Reading a nanobody interface on FliS, one mutation at a time

How does a small protein hold on to a surface that is greasy in one place and charged in the next? That is the problem posed by this site on FliS, the flagellar secretion chaperone, here from an Acidobacteriota bacterium. Oily side chains form a shallow patch along its helices, with a pair of acidic residues to one side and basic residues close by. A binder has to bury oily groups against the first without stranding charge, and answer the charges around it. FliS is best known for guarding flagellin, the filament protein, before export.

Every structure and every binding effect described here is a computer prediction; nothing has been measured in a laboratory.

The target chain is: MYAATYTANQYRNNSVNTSPEQLVVMCYDGMIRFLTTAETAIKEGDLQNKMKYVNKVLAIVEELQATLDFERGGEIARNLDRLYNFFSSQLMKVSLHEDLEVLEQLKNMFTELRASWAKVASEMATQGNASANLALSG

The binder is a nanobody, a single antibody domain that usually grips through three loops, CDR1, CDR2 and CDR3. The starting design is: QVQLVESGGGLVQPGGSLRLSCAASGFSFNFSRMNWYRQVPGQGLEWVTSIRIFGSTSYADSVKGRFTVSRDNPKSTVSLQMNSLKPEDTGVYYCMARDLISDDDDHWGQGTQVTVSS

In silico complex, binder last:
Amino acid sequence: MYAATYTANQYRNNSVNTSPEQLVVMCYDGMIRFLTTAETAIKEGDLQNKMKYVNKVLAIVEELQATLDFERGGEIARNLDRLYNFFSSQLMKVSLHEDLEVLEQLKNMFTELRASWAKVASEMATQGNASANLALSG
Amino acid sequence: QVQLVESGGGLVQPGGSLRLSCAASGFSFNFSRMNWYRQVPGQGLEWVTSIRIFGSTSYADSVKGRFTVSRDNPKSTVSLQMNSLKPEDTGVYYCMARDLISDDDDHWGQGTQVTVSS
Repeated sequence: MYAATYTANQYRNNSVNTSPEQLVVMCYDGMIRFLTTAETAIKEGDLQNKMKYVNKVLAIVEELQATLDFERGGEIARNLDRLYNFFSSQLMKVSLHEDLEVLEQLKNMFTELRASWAKVASEMATQGNASANLALSG
Repeated sequence: QVQLVESGGGLVQPGGSLRLSCAASGFSFNFSRMNWYRQVPGQGLEWVTSIRIFGSTSYADSVKGRFTVSRDNPKSTVSLQMNSLKPEDTGVYYCMARDLISDDDDHWGQGTQVTVSS
């Protein structure tokens, strides 16, 4: 409750000016959180919450996959498409077999990708904000 | 407090147009997949269209080419432009939000009536 409320308020406060890159970072944050909640549900034998939170991760994967621009992205977009298919497949294994090793592997991959996107988002904001800041000040 | 308020419904002749709007507050609009559903008389609730957080859209076959969904994130609104309306488009149109990053259940509006009749 508190964590979800805090997150919703944070996103609401930033939503008007959030860059596309920051939206991706927040998607990965959500997937990591939900996958951690699903892990707890598996360990407690809570089938209903396991299914709920695995499905929440899958919904975010679908959103990210639907954003791919194959015309501009070329091979990179095709590689990401294959990676998202892999994520969906592995999430189904987590749900069906309660495979905690697969779950941990996914969390590590999401965390690494989140860090990469956060670096891109920071570099884009610094590059754009610094230039705009200098232009507006001058 | 979550609110979804639909507007723009009304009575229109076949072949006419309407524009529905849904004003949202109290949740993370930017991280919500926004949806339009309709309840047609004598039928169940039917999915009409969705617009994803990054802007891609999907449409039911029955409305493709006639309906266009759009979103305005700064204003927290989603709109549905309905052209070439047919009597079978008559129903109550509901806005629904699925917040992808929260634990919230789906959020539903109260609906707005669309009637297509001579």

Residues are numbered sequentially along each chain, not by an antibody scheme. Both chains have an R33, so watch which one is meant. On the target, L23, V24, M26 and C27 supply much of the oily patch, E62 and E63 are the acidic pair, and K52 and K56 are nearby lysines. Each step changes one binder residue in the current lead, the best design so far.

Begin in CDR3, where L100 rests against the target's E63. What does the mutation L100I do, given that both side chains are oily and equal in size but branch differently? It is computed to be favorable, so L100I joins the current lead. I100 still touches E63 and now reaches the target's I60 too. A likely reason is this extra oily contact, although neighboring contacts also shift: the binder's I53 gains L23 and E63, while S102 loses a backbone hydrogen bond to K56.

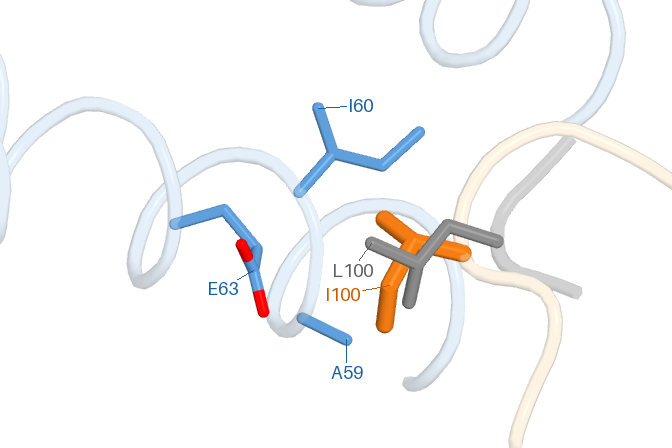
Close-up of L100I, with the old side chain in gray, the new one in orange and the target's A59, I60 and E63 in blue. Dashes in these pictures mark polar contacts in a single prediction; the text follows the consensus of the predictions, so the two can differ.

Now take F54 in CDR2, which sits among the target's L23, V24, C27, L64, T67 and L134. Could a long, charged side chain serve there instead, as in F54R? The mutant scores below the current lead in the model, and F54 stays. R54 keeps L23 and T67 and makes a side-chain hydrogen bond to the backbone of S137, but it gives up the other oily neighbors. The new hydrogen bond probably doesn't repay the loss of an aromatic ring from an oily setting.

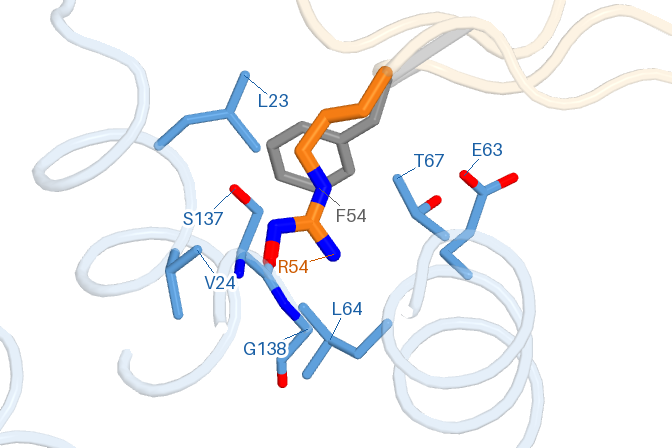
Close-up of F54R, with the target's L23, V24, E63, L64, T67 and S137 among the residues drawn.

Next door is I53, also in CDR2. It touches the target's L23 and E63, and its backbone hydrogen-bonds to E63. If oily contact matters here, is a larger oily group better, as in I53F? By the model, this version is less likely to bind, and I53 remains. F53 meets C27 and E63 but loses L23 and the backbone hydrogen bond, and the whole binder shifts in its predicted pose. The ring may simply be too big for the space that isoleucine occupies.

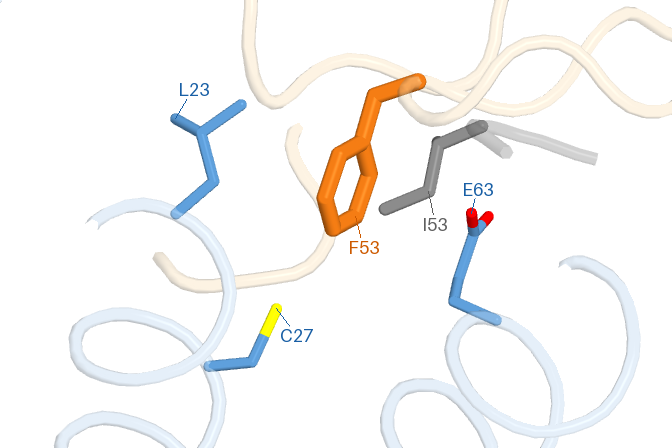
Close-up of I53F, with the target's L23, C27 and E63.

What about a residue that has no lasting contact with the target at all? D99 in CDR3 is one, and the mutation D99P swaps its acidic side chain for proline's compact ring. Computed binding goes up, and D99P is carried forward with L100I. Yet P99 itself only grazes the target's K56. The clearer change is elsewhere: the side chain of the binder's R33 now hydrogen-bonds to the backbone of A59. The benefit may therefore be indirect, but the contacts alone don't settle it.

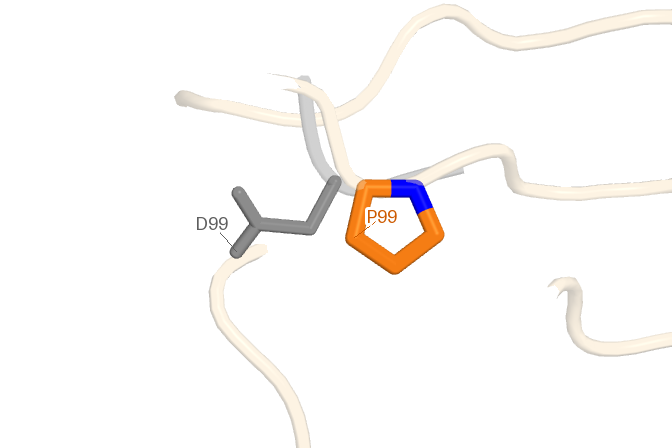
Close-up of D99P, where no target residue is close enough to be drawn.

Return to I53, still touching L23 and E63 and still holding E63 through its backbone. With an acidic residue so near, would a positive charge do well, as in I53R? The prediction is strongly unfavorable, far below the current lead, so isoleucine stays. R53 keeps the backbone hydrogen bond, but its side chain makes no salt bridge with E63 and the contact with L23 is gone. F54 also loses V24 and C27. Putting charge where an oily group had met L23 is a plausible cause.

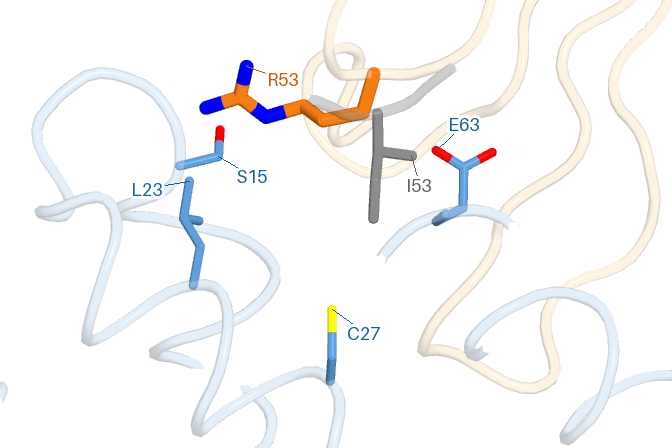
Close-up of I53R, with the target's S15, L23, C27 and E63.

In CDR1, N30 lies at the margin, just brushing the target's V16. Does it matter if this small polar residue becomes a long, positively charged one, as in N30K? The mutation is predicted to be tolerated, with computed binding about level, and the current lead is left unchanged. K30 makes only a glancing contact with N17. With so little touching the target before or after, a near-neutral result is easy to accept.

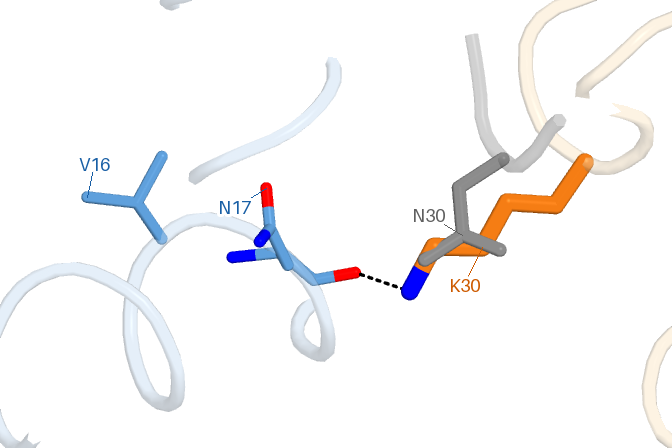
Close-up of N30K, with the target's V16 and N17.

R52 in CDR2 does more: it forms a salt bridge with the target's E62 and lies along E63 and A66. Can lysine, which has the same charge but a different shape, replace it in R52K? Computed binding hardly moves, and R52 is kept. K52 still lies along E63 and A66 but no longer pairs with E62, while the side chain of S56 gains a hydrogen bond to the backbone of A66. The salt bridge to E62 may be worth little here, or the new bond may offset its loss.

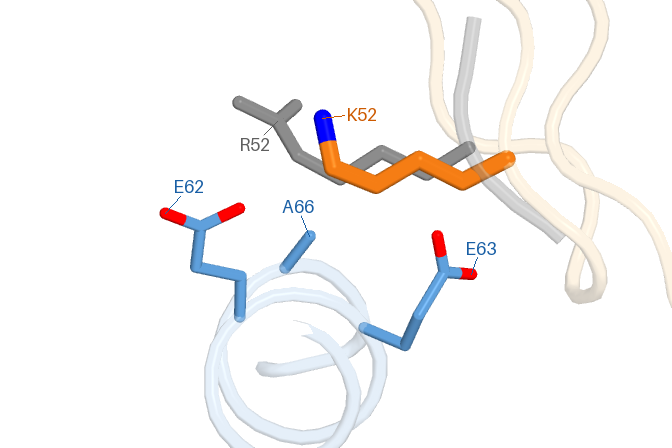
Close-up of R52K, with the target's E62, E63 and A66.

On the far side of CDR3, D103 touches the target's F34 and Y53, hydrogen-bonds to Y53 and forms a salt bridge with K52. What if the acid is kept but lengthened, as in D103E? The model places this mutant about even with the current lead, which keeps D103. E103 holds on to Y53, but it exchanges the salt bridge for a backbone hydrogen bond to K52 and loses F34. Two other CDR3 residues, P99 and S102, gain backbone hydrogen bonds to K56, so gains and losses may roughly cancel.

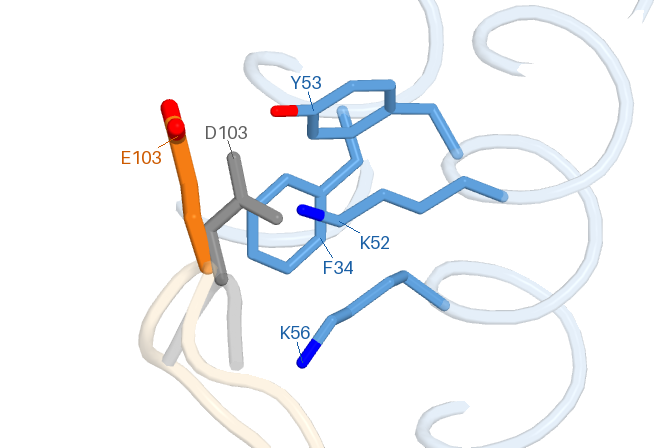
Close-up of D103E, with the target's F34, K52, Y53 and K56.

F54 now touches L23, V24, C27, L64 and T67. Arginine changed its character; what if the side chain stays oily but shrinks, as in F54V? This mutation is predicted to be badly damaging, and phenylalanine stays. V54 reaches only T67. Valine is probably too small to span the patch, which suggests that oiliness without size is not enough at this position.

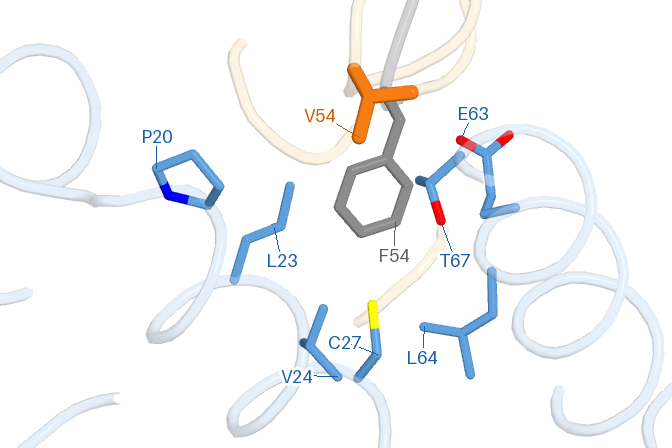
Close-up of F54V, with the target's L23, V24, C27, L64 and T67 among the residues drawn.

Back at the margin, N30 still only brushes V16. Would a different small polar residue behave as lysine did, as in N30T? Here the mutant scores below the current lead by computation, so N30 stays. That is puzzling, because T30 gains a contact with S15, and I101 and S102 pick up contacts as well. One loss stands out, the binder R33's hydrogen bond to the backbone of A59, but the contacts don't clearly explain the result.

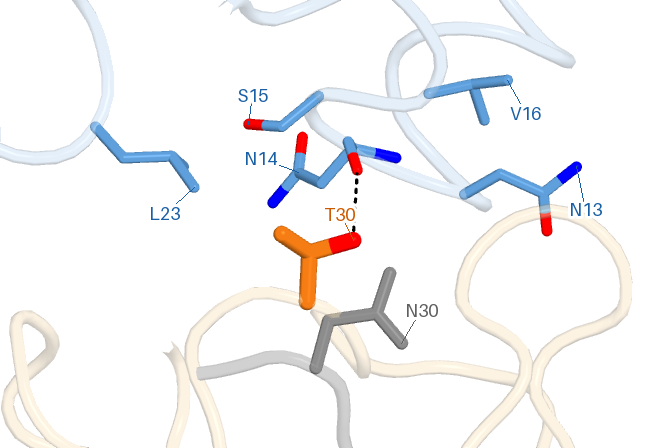
Close-up of N30T, with the target's N13, N14, S15, V16 and L23.

In CDR3, I101 rests on the target's M26, and its backbone hydrogen-bonds to the target's R33. Can it lose one carbon, as in I101V? Computed binding goes down, and isoleucine is retained. V101 keeps the backbone hydrogen bond and touches Y11 and C27, but it no longer meets M26. The shorter side chain probably fills this oily spot less well.

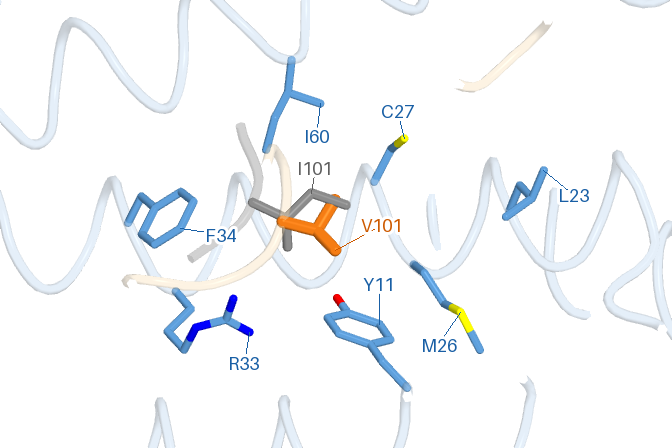
Close-up of I101V, with the target's Y11, M26, C27 and R33 among the residues drawn.

P99, which grazes K56, came in as a replacement for aspartate. Would an uncharged polar residue serve equally well, as in P99N? The model expects weaker binding, and proline stays. N99 only skims Y11, and the binder's R33 again loses its hydrogen bond to the backbone of A59. That bond appeared when proline arrived and vanishes when it leaves, which fits an indirect role for P99 without proving it.

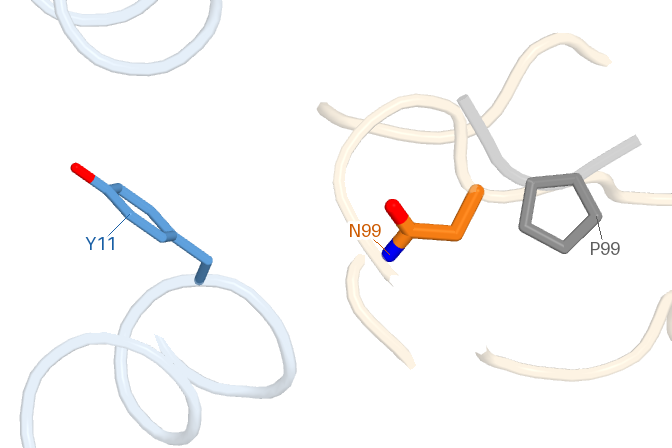
Close-up of P99N, with the target's Y11.

That points to the binder's own R33, in CDR1. It forms salt bridges with both E62 and E63 and hydrogen-bonds to the backbone of A59. Could a shorter, neutral polar residue hold the same place, as in R33N? The change is computed to be severely unfavorable, and R33 remains. N33 manages one hydrogen bond to E63, and nearby I53 loses its own contacts with that residue. Losing the positive charge opposite two acids is the likely main cost.

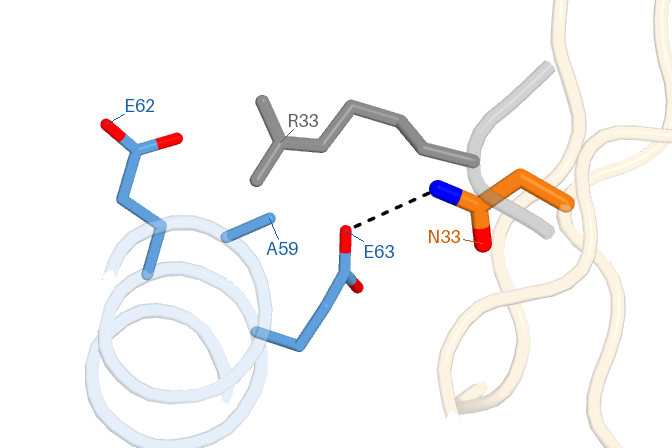
Close-up of R33N, with the target's A59, E62 and E63.

R52 also pairs with E62 and lies along E63 and A66. What if its charge is dropped altogether for an aromatic ring, as in R52F? This one is predicted to be advantageous, and R52F joins L100I and D99P in the current lead. F52 keeps E63 and A66 without the salt bridge, and S56 again gains its hydrogen bond to the backbone of A66. An uncharged ring may suit the oily A66 better, though contacts elsewhere shift too.

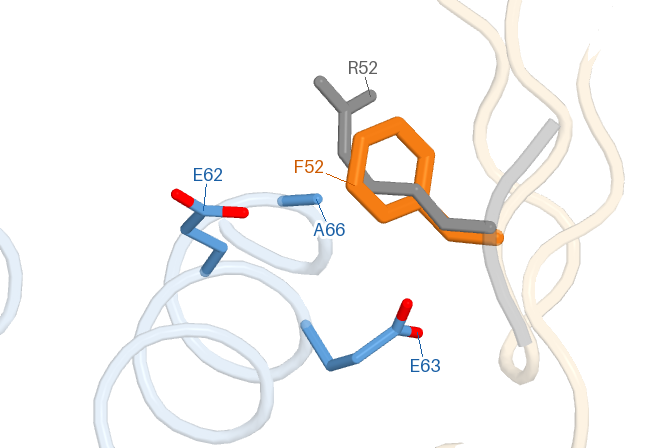
Close-up of R52F, with the target's E62, E63 and A66.

F31 in CDR1 touches Y11, L23 and M26, all on the target. Does this spot need its aromatic ring, or will a small polar group do, as in F31N? By the model, binding is about as likely as before, and F31 stays. N31 only skims L23 and M26 and loses Y11, so the contacts alone would suggest a cost that the prediction doesn't show. The ring may add little here.

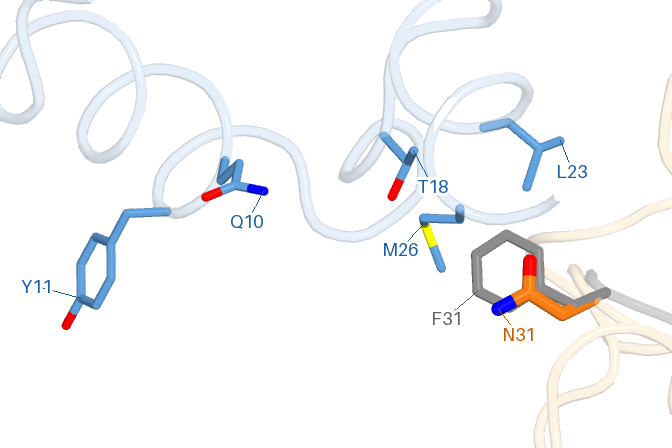
Close-up of F31N, with the target's Y11, T18, L23 and M26 among the residues drawn.

Finally, I101 now touches Y11, M26 and C27, with its backbone still bonded to the target's R33. Valine made it smaller; what if the size is kept and only the branching changes, as in I101L? The result is computed to be level with the current lead, so isoleucine is kept. L101 holds M26, C27 and the backbone hydrogen bond, losing only Y11. Keeping the bulk probably matters more than the exact shape.

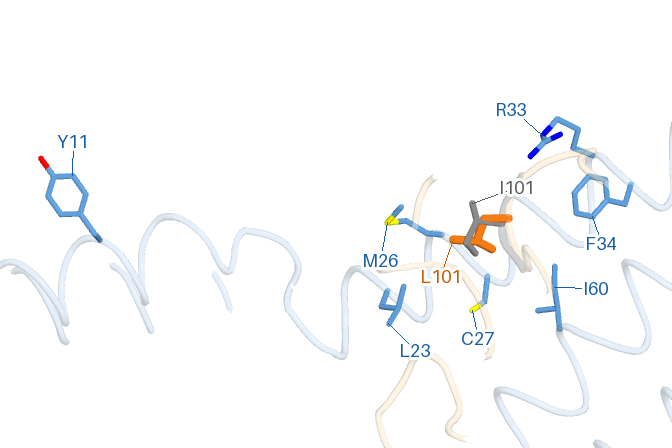
Close-up of I101L, with the target's Y11, M26, C27 and R33 among the residues drawn.

The best design overall is therefore L100I/D99P/R52F, predicted to be far better than the start. Its sequence is: QVQLVESGGGLVQPGGSLRLSCAASGFSFNFSRMNWYRQVPGQGLEWVTSIFIFGSTSYADSVKGRFTVSRDNPKSTVSLQMNSLKPEDTGVYYCMARPIISDDDDHWGQGTQVTVSS

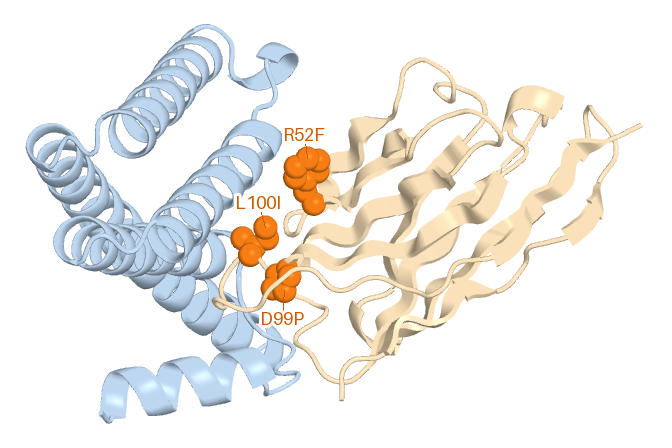
The whole final complex, with the target in pale blue, the binder in pale orange and the side chains that differ from the start as orange spheres.

So what does this target want from a binder? The predictions favor a large aromatic at position 54, over the patch formed by L23, V24, C27, L64 and T67; both a charged and a smaller oily replacement fall short. They favor arginine at 33, facing E62 and E63, although asparagine is the only alternative tried. At 53 they favor isoleucine over a bulkier ring or a positive charge. At 101 they favor an oily side chain of isoleucine or leucine size, with valine too small.

Phenylalanine at 52 is preferred to arginine or lysine, so an acidic neighbor doesn't always call for a basic partner. Isoleucine at 100 is preferred to leucine, and proline at 99 to aspartate or asparagine, though proline's reason is less certain. Other positions look more forgiving: 31 accepts asparagine, 103 accepts glutamate, and 30 accepts lysine but not threonine. Above all, the predictions advise against putting charge into the oily patch, shrinking the side chains that fill it, or removing the arginine that answers the acidic pair.